# A nanobody against a PAS fold-4 domain

The target was a PAS fold-4 domain-containing protein from Spirochaetaceae, possibly represented here by just one domain. Its site took in the N-terminal tail and helix, a largely hydrophobic stretch of strands, and neighbouring loops bearing acidic residues.

Target sequence: MDMSSDLQNEIVHVLQEENTIVFIMSHTGEYLSLLGGTNRALYSDGSVLIGKSYPDVLIKEKADYFQSLLEKVVRTEQALEIEYELSSSDFIEQMTEGPSSIQRFKGNLYPLEIDPADIQHKVVWVVHNITDKKNKPKRIPD

The binder was a nanobody (VHH), with three variable loops, CDR1 to CDR3, on a supporting framework.

Starting sequence: QVQLVESGGGLVQAEGSLRLSCLVSGDISGVWLMGWYRQAPGKQREFVARIILGVITDYADSVRGRFTISKDNSKKTLYLQMGSLQPEDTAVYYCRLRSNDGYWGQGTQVTVSS

This is the structural model for those sequences.
């Protein structure tokens, strides 16, 4: 029985309107699953990432940075909140759908506890697109 | 301070059912995980079921399809509905909440007789 598939569908319906995508990552930087992120004005199609790892997808500098965040969260067992930017130049291959301009994101990373039956640590990475909130500077000087 | 009080354990025959409850008190802002773990005599504590971010449920393979985790926010209670119980499910069951501080209950004994 695939009970997680029904739950995943419920989360997708809720998250579509809240500007959110949720990734489940392995501690080694592999994309294990995703929920939400279907609004193409805000996100490229993240489903193409499943099964790939950061070095397969991102230029080295970004891949190393994201990997370091996963390692920090796993080592400290503490949640982490970050902000970052991505543009098409950060990806090894061009994305064909999604926003064309530089996007700014808030990420919240949460470690999942180690289960003796599960040989991988996992990290939940919640992404909010904050481009319009962050990139609408004042038109009038102070 | 967060406090967790489990109840609902006991002795039950194989193929029977039990519902565990965990009453949560205190400020739970910042909690990203609510769950149940268990520890059988002579074994390490193991994951049973959890709710991630209040919405994503996850189960150990050994209980998937037999156990259901749920919560009732108005009663501040986490539940574990256990069905089709087997002697291998005998353990002390612990309620767990995770924020950066992490919290455990004291545990409730479940004993499944053959």
């Amino acid at each position: 029985m695939d009970m997680s598939s029904d739950l995943q569908n419920e989360i997708v319906h809720v998250l579509q309107e809240e500007n959110t995508i949720v990734f489940i990552m392995s501690h080694t930087g592999e994309y294990l699953s995703l929920l939400g992120g279907t609004n193409r004005a805000l996100y490229s199609d993240g489903s193409v990432l499943i099964g790939k790892s950061y070095p397969d997808v991102l230029i080295k500098e970004k891949a190393d940075y994201f990997q370091s965040l996963l390692e920090k969260v796993v080592r400290t067992e503490q949640a982490l909140e970050i902000e970052y930017e991505l543009s098409s130049s950060d990806f090894i291959e061009q994305m064909t759908e999604g926003p064309s301009s530089i996007q700014r994101f808030k990420g919240n990373l949460y470690p999942l506890e180690i289960d003796p039956a599960d040989i991988q640590h996992k990290v939940v990475w919640v992404v909010h697109n904050i481009t319009d909130k962050k990139n609408k500077p004042k038109r009038i000087p102070d | 301070q967060v406090q967790l009080v489990e109840s609902g354990g006991g002795l039950v025959q194989a193929e029977g059912s039990l519902r565990l409850s965990c009453l949560v008190s205190g400020d739970i802002s910042g909690v990203w995980l609510m769950g149940w773990y268990r520890q059988a005599p002579g074994k390490q504590r193991e994951f049973v079921a959890r709710i991630i971010l209040g919405v994503i449920t996850d189960y150990a393979d050994s209980v998937r399809g037999r156990f259901t985790i749920s919560k009732d926010n108005s009663k501040k209670t986490l539940y574990l509905q256990m069905g089709s119980l087997q002697p291998e499910d005998t353990a002390v069951y612990y309620c767990r909440l995770r924020s950066n501080d992490g919290y455990w209950g004291q545990g409730t004994q479940v004993t499944v007789s053959s």

All structures and outcomes described here were computed rather than measured. Residues are numbered sequentially along each chain, not by an antibody scheme. Each candidate was made from, and compared with, the best design so far, called the parent.

## The target's strands and CDR2

The first candidate carried L53W in CDR2 and ranked far lower than the starting design, which remained the parent. Binder Leu53 had rested against Tyr110 on a target strand. With tryptophan there, the complex could not be modelled reliably, so there were no new contacts to interpret. A plausible inference is that the rigid indole was too large for a space that accommodated leucine.

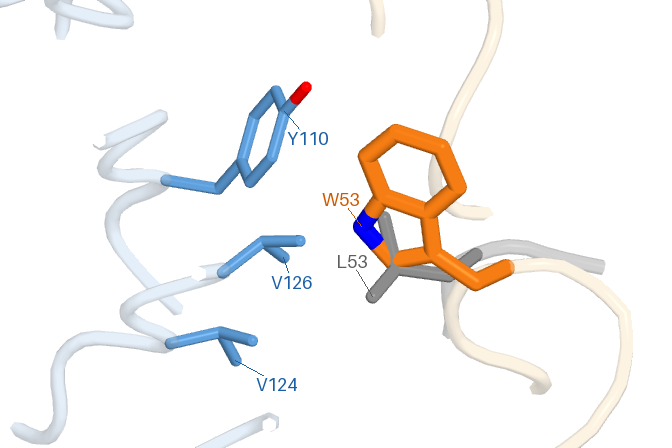
L53W laid onto the parent's pose, with the old side chain in gray, the new one in orange, and target Tyr110, Val124 and Val126 in blue. The close-ups each come from a single predicted structure, whose polar contacts are dashed; the text counts only contacts that most of the models share.

G30N+D58E, in CDR1 and CDR2 respectively, was superior by the score and became the parent. Neither original residue had made a steady contact with the target. In the new, shifted pose, binder Asn30 only grazed target Leu7, while binder Glu58 formed a salt bridge with target Lys122. Glutamate reaches one methylene farther than aspartate, which may have allowed the pairing. Binder Arg50 also came close to that lysine, a potentially repulsive arrangement. The salt bridge is an attractive explanation for the gain, but neither edit was tested alone.

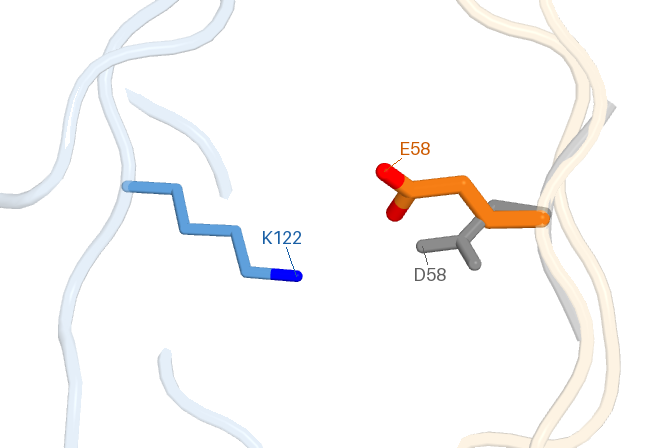
D58E beside target Lys122, with the old binder laid onto the new pose.

## CDR3 and the loop around target Gln78

R98T, in CDR3, was predicted to weaken binding greatly and was dropped. Binder Arg98 had held target Glu77 through both a salt bridge and a hydrogen bond to its backbone. The pose shifted, and Thr98 hydrogen-bonded to target Glu113 instead. A short, neutral side chain apparently could not replace arginine's reach and positive charge on this acidic surface.

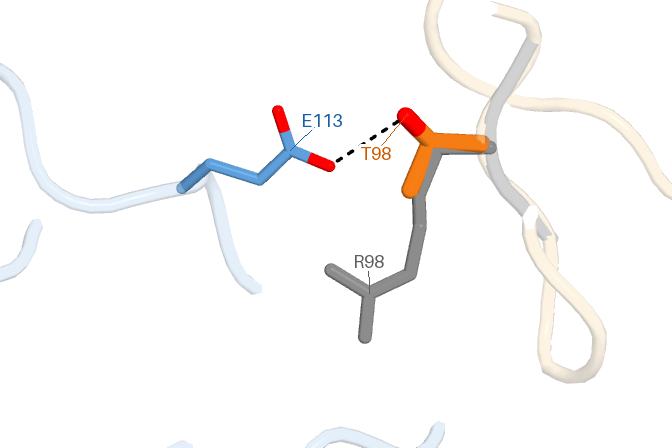
R98T and target Glu113, with the old binder laid onto the new pose.

Farther along CDR3, N100Y ranked far below the parent. Binder Asn100 had lain against target Gln78, hydrogen-bonding to it and to the backbone of target Ala79. The tyrosine candidate gave no trustworthy pose. A compact amide can both donate and accept hydrogen bonds near the main chain, a geometry that a bulky ring probably could not reproduce.

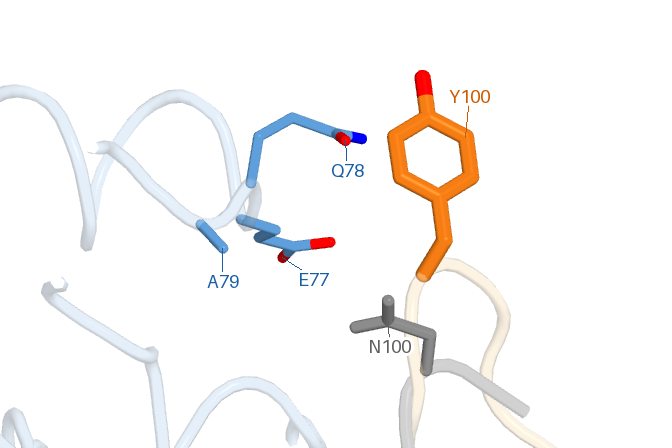
N100Y with target Glu77, Gln78 and Ala79.

At the same position, N100K was far inferior by the score, so asparagine stayed. Binder Lys100 merely brushed target Gln78, and the asparagine's hydrogen bonds were gone. A positive charge might seem suitable near target Glu77, but the two replacements together suggested that a close polar fit mattered more here than added charge or bulk.

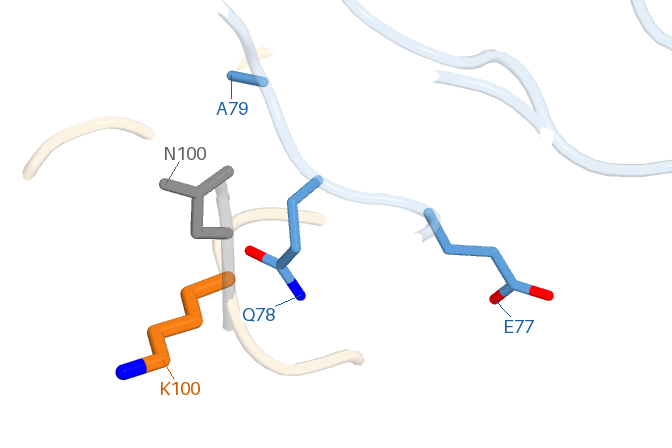
N100K beside the target loop of Glu77, Gln78 and Ala79.

## CDR1 and the target's N-terminus

D27Y in CDR1 left the ranking about the same and was not kept. Binder Asp27 had lacked a steady partner, whereas Tyr27 leaned on target Met1 and hydrogen-bonded to target Asp6. The extra contacts brought no clear benefit, perhaps because chain ends tend to be mobile and costly to hold in place.

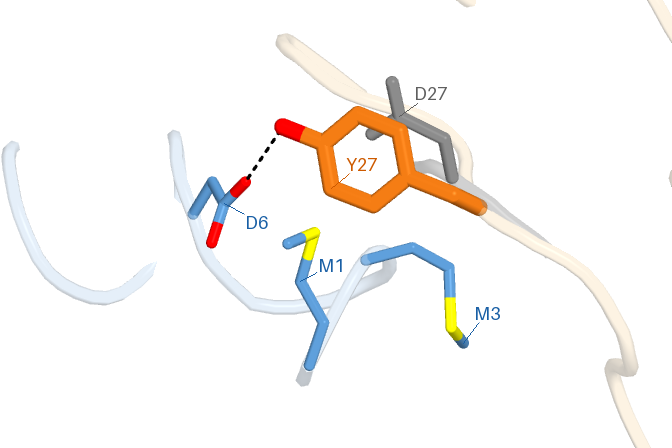
D27Y with target Met1, Met3 and Asp6.

The nearby edit S29T ranked roughly level with the parent, which was retained. The backbone of binder Ser29 had hydrogen-bonded to the backbone of target Leu7, and Thr29 did likewise. Because the bond used only main-chain atoms, an added methyl group presumably mattered little.

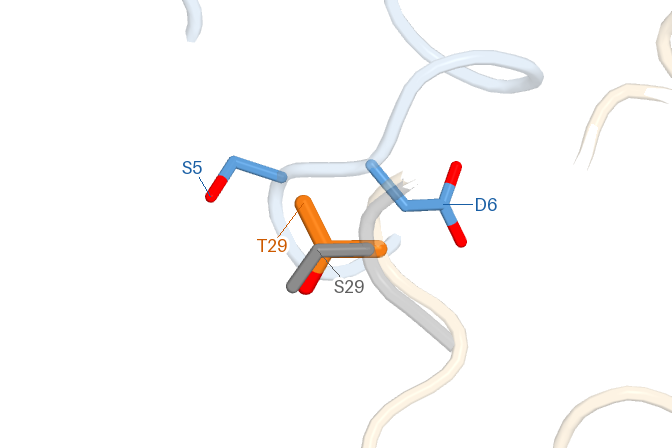
S29T near target Ser5 and Asp6.

## Around target Leu112 and Glu113

R96H, at the base of CDR3, was predicted to strengthen binding and was carried forward. Binder Arg96 had formed a salt bridge with target Glu113, while His96 made only glancing contact with target Ile114. Binder Tyr37, in the framework, also lost its hydrogen bond to Glu113. These contacts did not explain the gain. A smaller, mostly neutral side chain may have eased crowding or the cost of burying a charge.

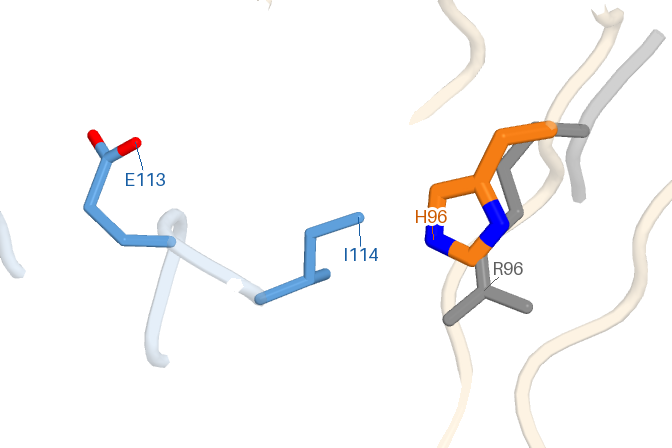
R96H beside target Glu113 and Ile114.

On this new parent, the CDR3 edit R98M ranked far lower. Binder Arg98 had formed a salt bridge with target Glu77 and hydrogen bonds to the backbones of target Glu77 and Glu113. No dependable placement emerged with methionine, which is long and flexible but has neither the charge nor the hydrogen-bond donors. Taken with the threonine result, this pointed to a need for arginine's guanidinium group, beyond length alone.

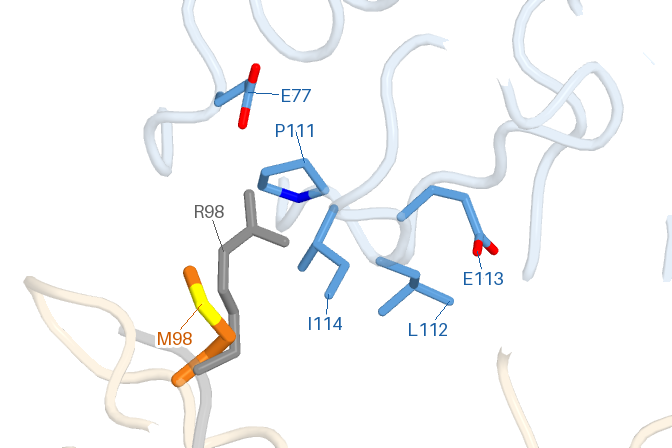
R98M laid onto the parent's pose, with target Glu77 and Pro111 through Ile114.

L33I, in CDR1, proved far inferior by the score and was discarded. Binder Leu33 had made hydrophobic contact with target Leu112, and with isoleucine the binding pose became uncertain. The two side chains are isomers, but isoleucine branches at the beta carbon, next to the backbone. That difference may have disturbed the loop or its fit against the target.

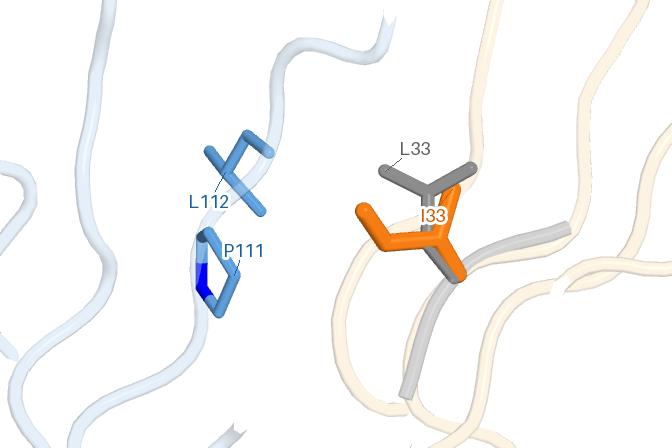
L33I laid onto the parent's pose, near target Pro111 and Leu112.

L33E, at the same position, ranked higher and became the parent. Binder Glu33 preserved the contact with target Leu112 and added a hydrogen bond to the backbone of target Glu113. Glutamate's methylenes probably stood in for leucine while its carboxylate found a polar partner.

Elsewhere, binder Ser29 regained a backbone hydrogen bond with target Leu7, binder Arg50 bonded to the backbone of target Glu113, and binder Trp104 settled against that same glutamate. Binder Asn100 lost a hydrogen bond to target Gln78. The benefit may therefore have reflected adjustments across the interface.

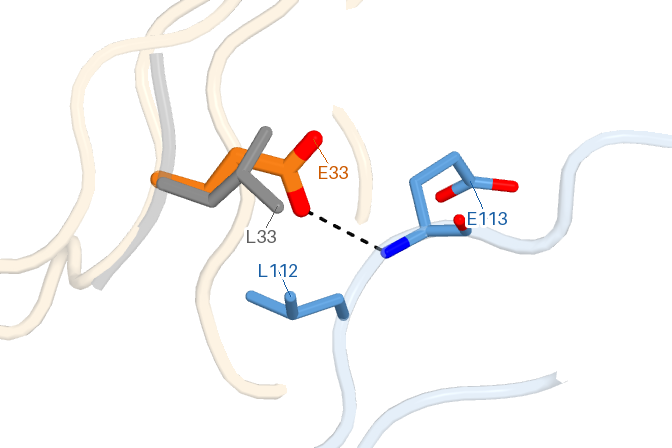
L33E with target Leu112 and Glu113.

## CDR1 and CDR2 across the helix, strands and loops

W32A in CDR1 was predicted to weaken binding sharply and was not adopted. Binder Trp32 had spread across target Ala79, Tyr110 and Pro111 and hydrogen-bonded to the proline's backbone. The alanine candidate could not be positioned with confidence. A methyl group offers neither the indole's broad surface nor its NH donor, and either loss could have contributed.

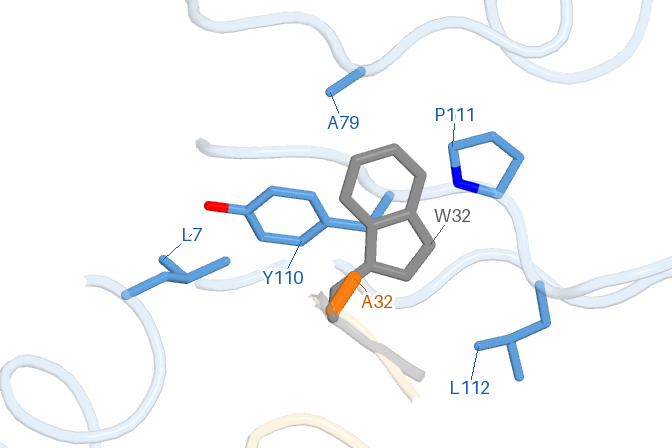
W32A laid onto the parent's pose, among target Leu7, Ala79, Tyr110, Pro111 and Leu112.

S29T was then tried on the current parent and made no appreciable difference to the ranking, so serine remained. Binder Ser29 had touched target Asp6 and shared backbone hydrogen bonds with target Asp6 and Leu7. Thr29 kept only the packing against Asp6. This edge of the interface seemed to tolerate small rearrangements.

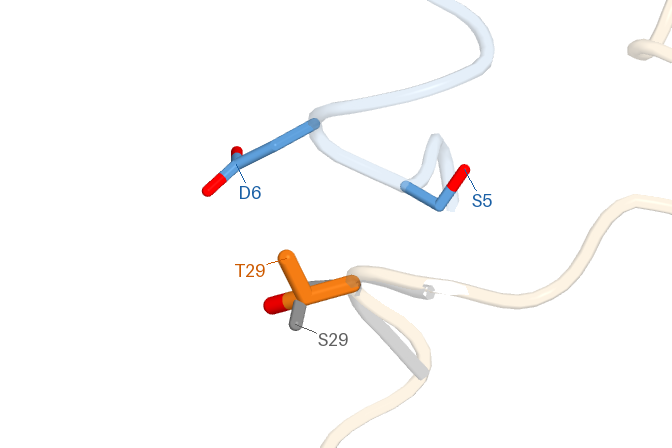
S29T alongside target Ser5 and Asp6.

V31I+L53A, pairing edits in CDR1 and CDR2, was inferior by the score and left the parent in place. The backbone of binder Val31 had hydrogen-bonded to target Ser5, whereas Ile31 made a backbone hydrogen bond to target Gln8 and rested against it. Binder Leu53 had nestled among target Ile11, Val22 and Tyr110, but Ala53 only skimmed target Gln8, Ile11 and Val12.

Binder Ile52 gained contact with target Ile24. Meanwhile, binder Ser29 lost its packing against target Asp6 and its bond with target Leu7, and binder Asn73 lost a hydrogen bond to target Ser4. An underfilled hydrophobic patch or a displaced N-terminal segment could each account for the decline, and the effects of the two edits could not be separated.

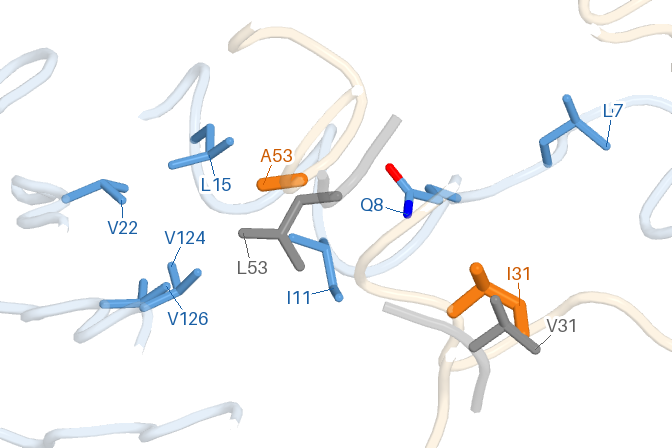
V31I+L53A with target residues including Gln8, Ile11, Val22 and Val124.

With E33G in CDR1, the candidate ranked far lower and was set aside. Binder Glu33 had engaged target Leu112 and the backbone of target Glu113, while Gly33 held no consistent contact. Binder Tyr37 moved from target Glu113 to Ile114, binder Gln44 left target Pro116, and binder Phe47 lost its backbone hydrogen bond to target Asp115. A new salt bridge from binder Arg50 to target Glu113 and a hydrogen bond from binder Arg98 to the backbone of target Pro111 did not compensate. Glycine probably left a gap and loosened the loop.

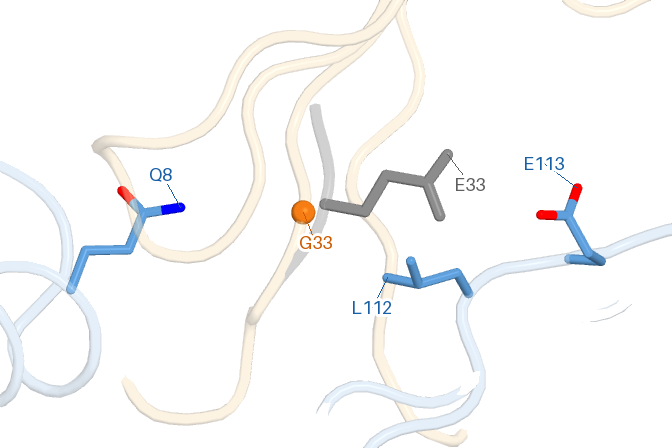
E33G with target Gln8, Leu112 and Glu113.

## The interface as a whole

The best design carried G30N+L33E+D58E+R96H. It ranked far higher than the start, and its interface was predicted with confidence.

Final sequence: QVQLVESGGGLVQAEGSLRLSCLVSGDISNVWEMGWYRQAPGKQREFVARIILGVITEYADSVRGRFTISKDNSKKTLYLQMGSLQPEDTAVYYCHLRSNDGYWGQGTQVTVSS

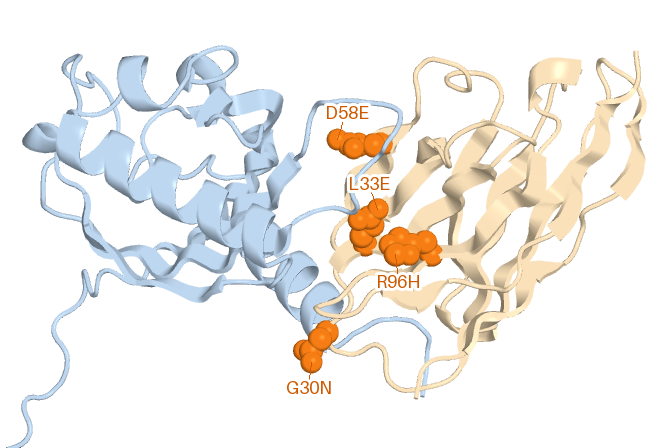
The final complex, with the target in pale blue, the binder in pale orange, and side chains that differ from the start as orange spheres.

The predictions favored a broad aromatic side chain at binder position 32, where tryptophan covered target Ala79, Tyr110 and Pro111. Position 33 appeared to need a side chain that reached target Leu112 without beta branching, and glutamate, with its added bond to the target backbone, did best. At position 53, a medium-sized hydrophobic leucine suited the patch around target Ile11, Val22 and Tyr110.

Among the binder's polar positions, the predictions favored arginine at 98 for target Glu77 and Glu113, and a compact asparagine at 100 for target Gln78 and Ala79. Histidine was preferred to arginine at 96, and in the final model it lay against target Glu113 and hydrogen-bonded to it. Glutamate at 58 paired with target Lys122, although its benefit was seen only together with G30N.

Edits at binder positions 27 and 29 changed little. The changes to avoid, by these predictions, were stripping the ring from 32, placing isoleucine or glycine at 33, enlarging 53 to tryptophan or shrinking it alongside V31I, replacing the arginine at 98 with a neutral residue, and exchanging the small amide at 100 for a longer or bulkier side chain.